Interviewer: The target is a PaaI family thioesterase from Chloroflexota.

Target sequence: MIGPRTSAPRTSAEWEATPFFREYHLRVDAIGEGYARLAARRESIKLRGARDGLNGGIVASLGEAAMRVCLASMLGDGERAGLTRELTVAFLSSARGDTSHVEARMMRKGGTLAVGDIELRNADTGELNAKIRVSCEVHRASSTPAT

Starting minibinder sequence: VNLKDLYKKIVVEEDGKTVYVDVLDKDDVEDEEDVTALPMHLVNQALANWGKARGGDAEDAIEAGVTVVRRFRKN

Predicted starting complex, target first:
């Protein structure tokens, strides 16, 4: 069995077909260079708290997923995403919107580390429910064409 | 779900409204494959513990404006 050596997803459809996106019925509404927006419907996510907002764990995972889509849009030949070194979630209010937008923007992409800024908002009201920062390792092939 | 079986080694520290959750991995963990789903439970538990210590639940921690910092650290 050859493990996960397949190419990383690139298109919305490819991302939407991956296990995490399928399980929670996530949509990828937009991919740009260093940008991604996901849409998550609260009714399609069973991980909710006592007052019916998205639980904090799924909020964190949605942020990380949006970052992965965003980072993939900036990976060059011979680059791949590595481990998430740090995930920071500033919870601001409970996410009770029917649809949440999860927008990731690349803050910095270096040779070995990428940092993204992610906001989770109520898609109808624009209320910011969480502010998320993610740093991911970037791994390179040994022959960078700098010479 | 047995959280001890899901975690290799976890260190938790609180500093006011910030909770640091350090996840220690073995050197042989592959990049990217398994990291998204496992930490979900860690964040949930951090929020629940913070809230419970103050007479509430995880959603109270969210409403209080808690920040959770999850760090994936290698041995």
């Amino acid at each position: 069995m050859i493990g996960p050596r397949t190419s990383a997803p690139r298109t919305s459809a490819e991302w939407e077909a991956t296990p995490f996106f399928r399980e929670y019925h996530l949509r990828v509404d937009a991919i740009g260079e260093g940008y991604a927006r996901l849409a998550a419907r609260r009714e399609s996510i069973k991980l909710r708290g006592a007052r019916d907002g998205l639980n904090g764990g799924i909020v964190a995972s949605l942020g990380e997923a949006a970052m992965r889509v965003c980072l993939a849009s900036m990976l060059g030949d011979g680059e791949r995403a590595g481990l998430t070194r740090e995930l920071t979630v500033a919870f601001l209010s409970s996410a009770r919107g029917d649809t949440s937008h999860v927008e990731a923007r690349m803050m910095r992409k270096g040779g070995t580390l990428a940092v993204g800024d992610i906001e989770l908002r109520n898609a109808d009201t624009g209320e910011l429910n969480a502010k998320i920062r993610v740093s991911c390792e970037v791994h390179r092939a040994s022959s960078t064409p700098a010479t | 779900v047995n959280l001890k079986d899901l975690y290799k080694k976890i260190v938790v520290e609180e500093d006011g409204k910030t909770v640091y959750v350090d996840v220690l991995d073995k050197d042989d963990v592959e990049d990217e494959e398994d990291v998204t789903a496992l930490p979900m439970h860690l964040v949930n538990q951090a929020l629940a513990n913070w809230g419970k210590a103050r007479g509430g639940d995880a959603e109270d921690a969210i409403e209080a404006g808690v920040t959770v910092v999850r760090r994936f650290r290698k041995n």

Every structure and binding outcome here is a computed prediction, not a measurement.

What happens with T to D at position 67 and F to I at position 72, in the binder's third strand?

Designer: Predicted affinity decreases sharply. Originally, T67 rests against target A90, and F72 makes a backbone hydrogen bond with target R85. The candidate cannot be placed reliably, so neither mutation can be singled out. The starting design stays.

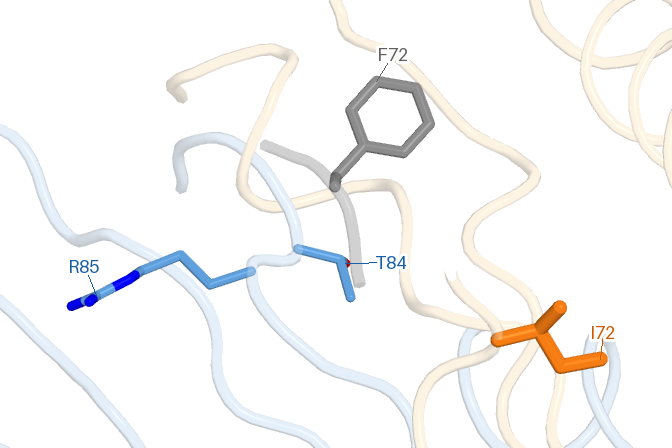
F to I at position 72, overlaid on the earlier pose, with the old side chain gray, the new one orange, and target T84 and R85 blue. Here and below, any dashes link polar atoms that lie close in one sampled model; the text follows the consensus of the predictions, so the two can differ.

Interviewer: What about T to R at position 36, in the first helix, with R to V at position 70, in the third strand?

Designer: That candidate ranks higher and becomes the best design so far. T36 touches target F20 and S61, whereas R36 has no steady partner here. Position 70 keeps its backbone bond to target L87. Valine's preference for strands may help, but the contacts don't explain the gain.

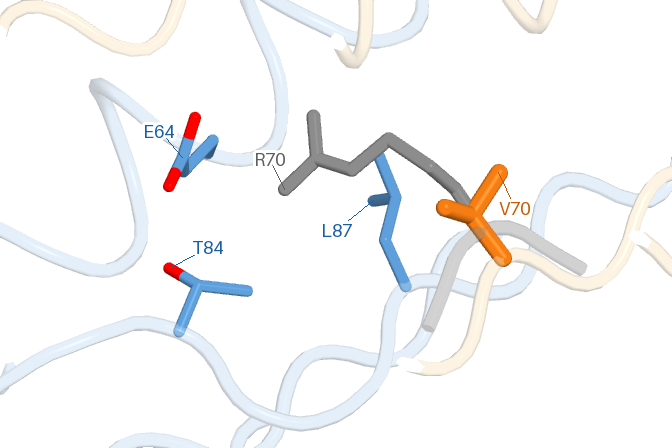
R to V at position 70, with target E64, T84 and L87.

Interviewer: And E to D at position 59, in the second helix, with V to S at position 68?

Designer: It underperforms badly in silico, has no dependable pose, and is dropped. E59 bonds to the target loop around R51 and to target S94 and R96, while V68 pairs with the backbone of target V89. Serine might destabilize that strand pairing, though the mutations aren't separated.

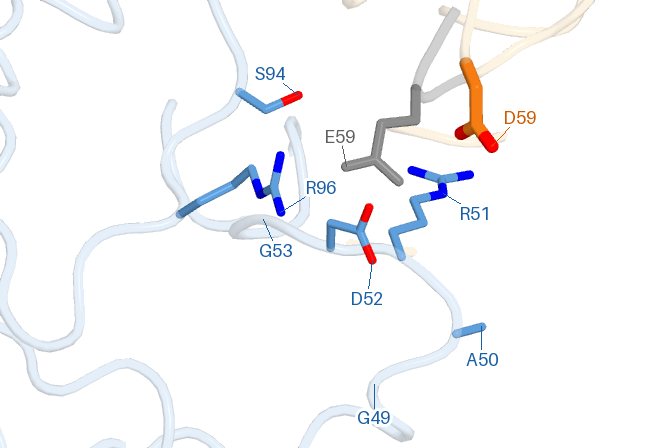
E to D at position 59, with target R51, S94 and R96.

Interviewer: How about E to I at position 59 with V to D at position 70?

Designer: This ranks far lower and is discarded, with no trustworthy complex to inspect. Isoleucine cannot make glutamate's polar contacts, and aspartate, a poor strand former, may disturb the pairing with target L87.

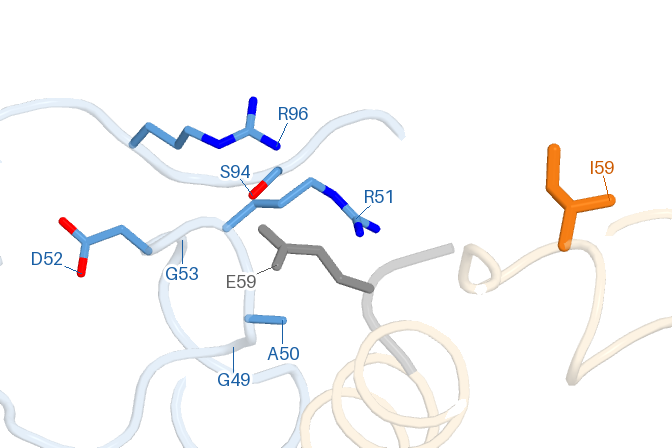
E to I at position 59, overlaid on the earlier pose, with target R51, S94 and R96.

Interviewer: What of V to F at position 66, just before the third strand, and V to I at position 70?

Designer: The pair is predicted to weaken binding, so both valines stay. The backbone bonds to target F91 and L87 survive, but binder M40 loses target L47, E59 shifts along its target loop, and R36 gains a salt bridge to target E64. The extra bulk may nudge the binder's seating.

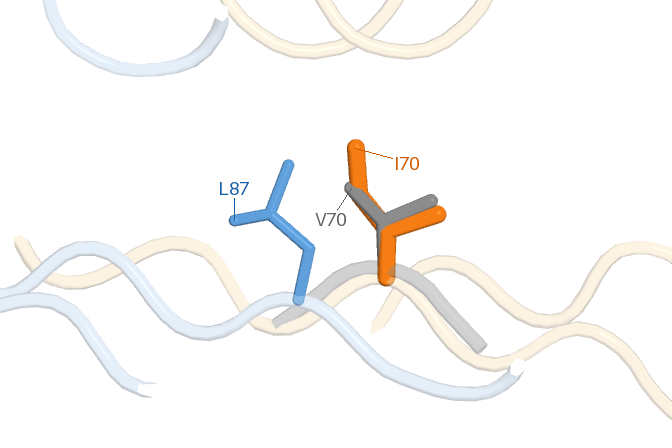
V to I at position 70, with target L87.

Interviewer: And P to M at position 39, in the first helix?

Designer: Predicted affinity increases, and M39 is carried forward. Proline only grazes target L87, while methionine settles against target S61, E64 and L87. It plausibly fills spare room, and removing proline may steady the helix. Binder D25 and E32 also gain salt bridges to target R85 and R68, respectively.

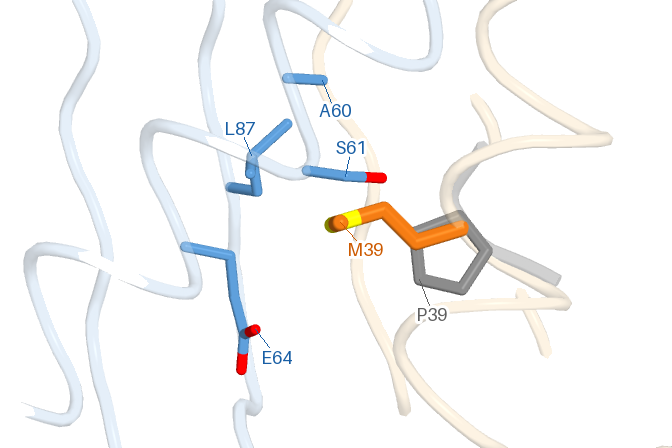
P to M at position 39, with target A60, S61, E64 and L87.

Interviewer: In that helix, what do R to M at position 36 and A to D at position 48 do?

Designer: They underperform in silico and aren't kept. In the best design so far, R36 forms a salt bridge with target E64. Methionine gives that up but still touches target F20 and A65. Position 48 has no steady target contact either way, though aspartate could destabilize the helix. This candidate alone can't assign the blame.

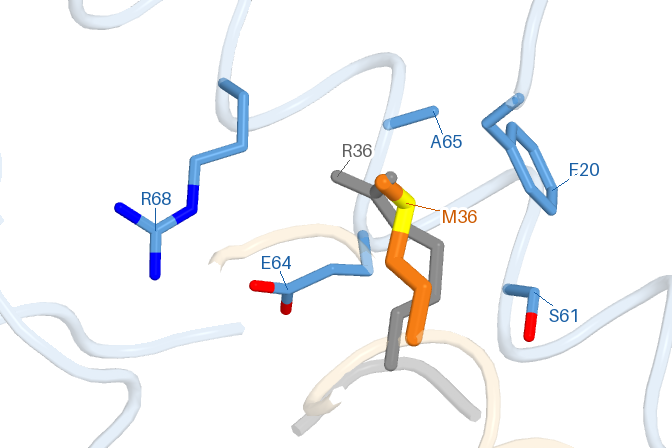
R to M at position 36, with target F20, E64, A65 and R68.

Interviewer: What about D to L at position 25, in the second strand, with L to V at position 47, in the first helix?

Designer: This outperforms the best design so far in silico and replaces it. Position 25 trades its salt bridge with target R85 for a glancing touch on target L83. V47 keeps target F91 but leaves target G56, which binder V43 picks up. Binder M39 and M40 gain target A60 and Y24, respectively. The helix may sit more snugly, but neither mutation earns the credit alone.

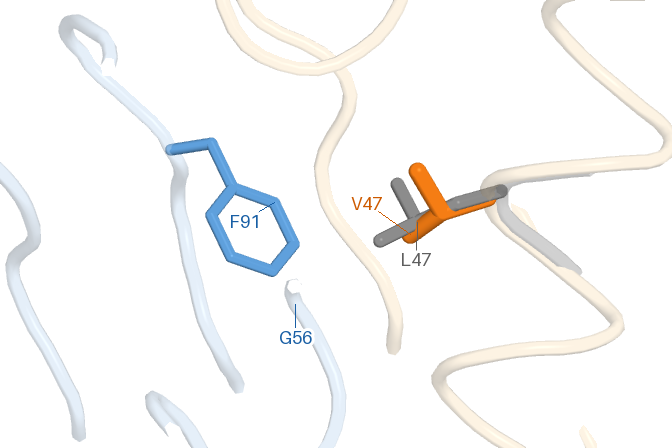
L to V at position 47, with target G56 and F91.

Interviewer: And M to S at position 40 with R to Y at position 71?

Designer: Predicted affinity hardly moves, so neither is adopted. Serine gives up methionine's packing against target F20, Y24 and I58 but hydrogen-bonds to the backbone of target G57. On the strand, tyrosine still touches target E86, without the salt bridge. Gains and losses may cancel.

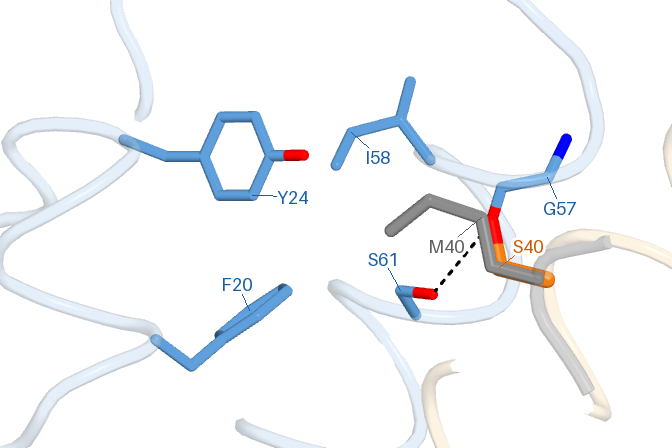
M to S at position 40, with target F20, Y24, G57 and I58.

Interviewer: How does M to Q at position 40 fare with E to V at position 59?

Designer: It ranks about level and isn't kept. Glutamine hydrogen-bonds to target Y24 and S61, whose hydroxyls suit a polar partner. Valine lies against target A50 and R51, losing glutamate's hydrogen bonds and its salt bridge to target R96. That network seems dispensable, unless Q40 compensates.

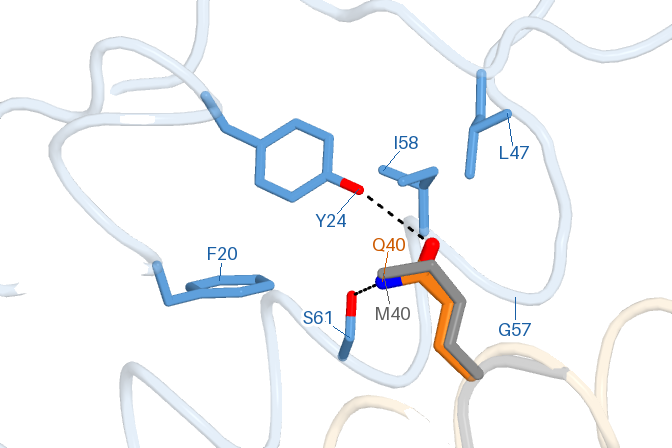
M to Q at position 40, with target Y24, G57, I58 and S61.

Interviewer: What about E to R at position 33, early in the first helix?

Designer: Predicted binding is essentially unchanged, and E33 stays. Glutamate leans on target P19, while arginine merely brushes it. Neither forms a salt bridge, which may be why charge matters little here.

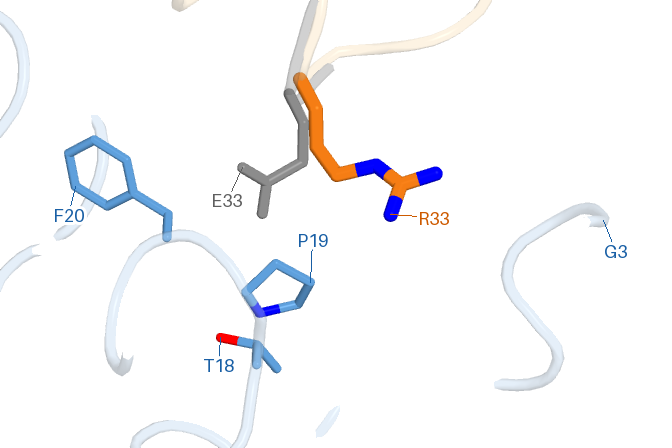
E to R at position 33, with target T18, P19 and F20.

Interviewer: And E to Q at position 33 with E to D at position 59?

Designer: The candidate performs comparably in silico and is set aside. Q33 still touches target P19. The shorter D59 loses target S94 and R96 but bonds to the backbone of target A50 and R51. This tolerance points toward S68 in the earlier collapse, although the surrounding sequence differs.

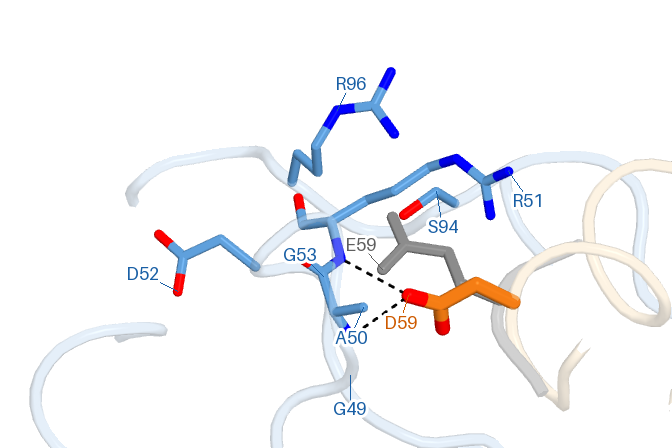
E to D at position 59, with target A50, R51, S94 and R96.

Interviewer: What follows from V to I at position 43 and V to L at position 47?

Designer: The ranking holds steady, and the valines remain. Both larger residues still meet target F91. L47 regains target G56, while I43 loses target G56 and A60. Extra bulk on this helix face seems only to redistribute the packing.

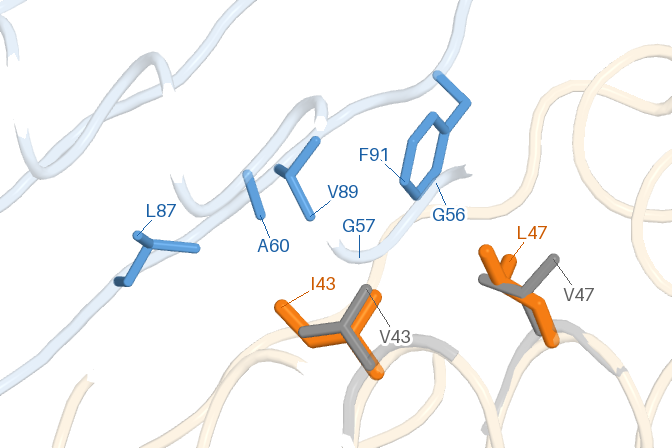
V to I at position 43 and V to L at position 47, with target G56, G57, A60 and F91.

Interviewer: How about E to D at position 59 with V to A at position 70?

Designer: Predicted affinity stays about the same, so nothing is carried forward. D59 again bonds to target A50 and R51, and A70 preserves the backbone bond to target L87. A small side chain apparently suffices there. With valine also tolerated at 59, D70 looks the likelier cause of the earlier steep drop.

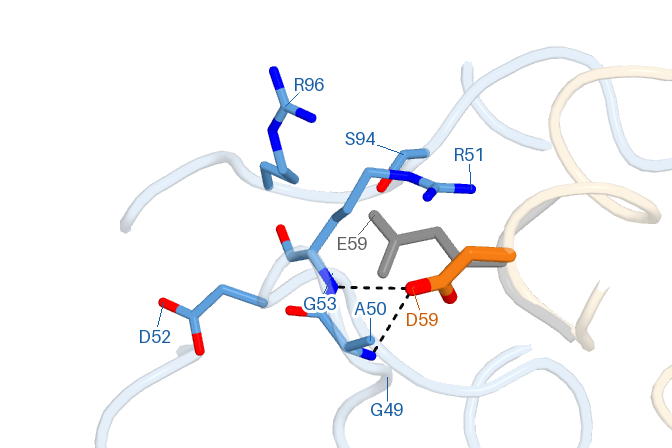
E to D at position 59, with target G49, A50, R51 and R96.

Interviewer: And T to V at position 67?

Designer: It is predicted neither to strengthen nor to weaken binding appreciably, and T67 stays. These similarly shaped residues both rest on target A90, suggesting that threonine's hydroxyl adds little.

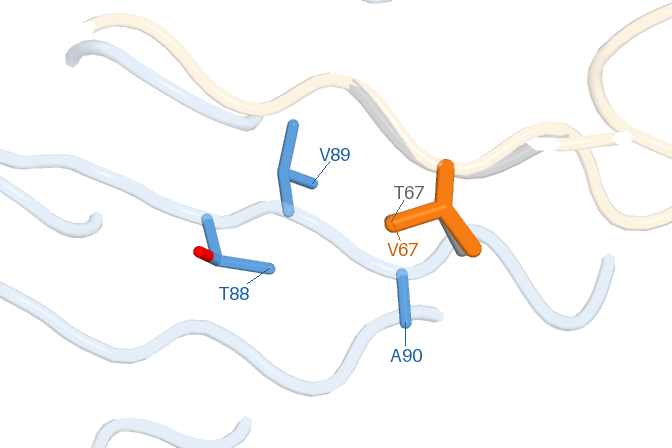
T to V at position 67, with target T88, V89 and A90.

Interviewer: In the first helix, what about E to Q at position 32 and V to I at position 35?

Designer: They rank alongside the best design so far, which stands. Q32 keeps contact with target R68 and adds hydrogen bonds to target E64 and T84, while I35 loosens valine's contact with target L83. The new bonds may merely replace bonds to water.

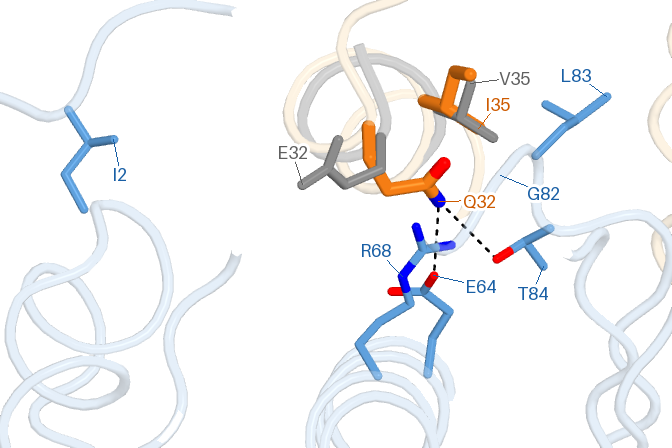
E to Q at position 32 and V to I at position 35, with target E64, R68, L83 and T84.

Interviewer: What does R to M at position 36 do alone?

Designer: It makes little difference in silico, so R36 stays. Methionine retains packing against target F20 and S61. It loses the salt bridge to target E64 but also removes a positive charge near target R68, possibly an even trade. That implicates D48 in the earlier decline, albeit in a slightly different design.

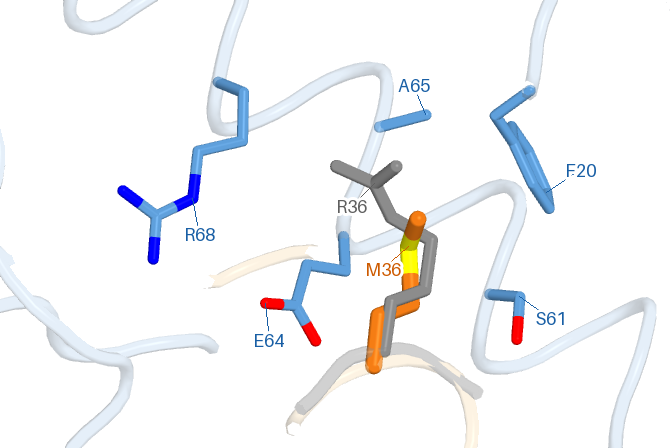
R to M at position 36, with target F20, S61, E64 and R68.

Interviewer: Which design ranks highest overall?

Designer: The one carrying D to L at position 25, T to R at position 36, P to M at position 39, L to V at position 47 and R to V at position 70. It ranks far higher than the start, with a confidently modeled interface.

Its sequence: VNLKDLYKKIVVEEDGKTVYVDVLLKDDVEDEEDVRALMMHLVNQAVANWGKARGGDAEDAIEAGVTVVVRFRKN

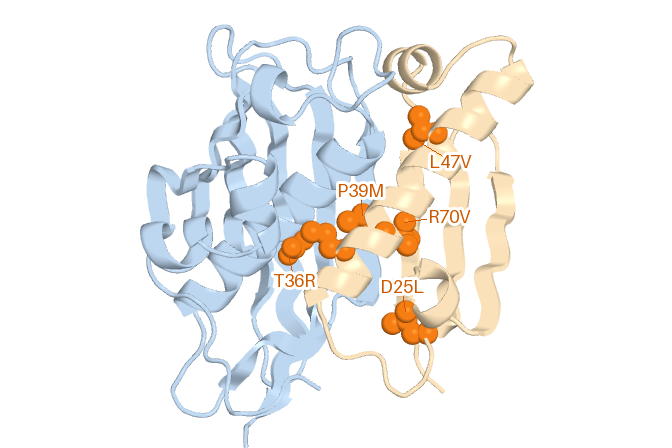
The whole final complex, with the target pale blue, the binder pale orange, and side chains that differ from the start as orange spheres.

Interviewer: What does this target want from a binder?

Designer: The predictions favor a closely packed helix beside a paired strand. On the helix, they favor methionine at 39, reaching target S61, E64 and L87, the only gain isolated to one mutation. Medium hydrophobic residues at 43 and 47 cover target F91. Position 40 accepts either packing or hydrogen bonding near target G57, and charge seems optional at 32, 33 and 36.

Binder positions 66, 68, 70 and 72 pair with the backbones of target F91, V89, L87 and R85. Valine suits the first three, with alanine also tolerated at 70. Acidic binder residues at 57, 59, 60 and 63 meet target R51 and R96, although 59 is more forgiving than its contacts suggest.

The predictions argue against proline at 39. Less certainly, since the evidence comes from paired mutations, they disfavor aspartate at 48, 67 or 70, serine at 68, isoleucine at 72, and enlarging 66 and 70 together. Every steep drop involves a change in the pairing strand, so preserving it looks like the priority.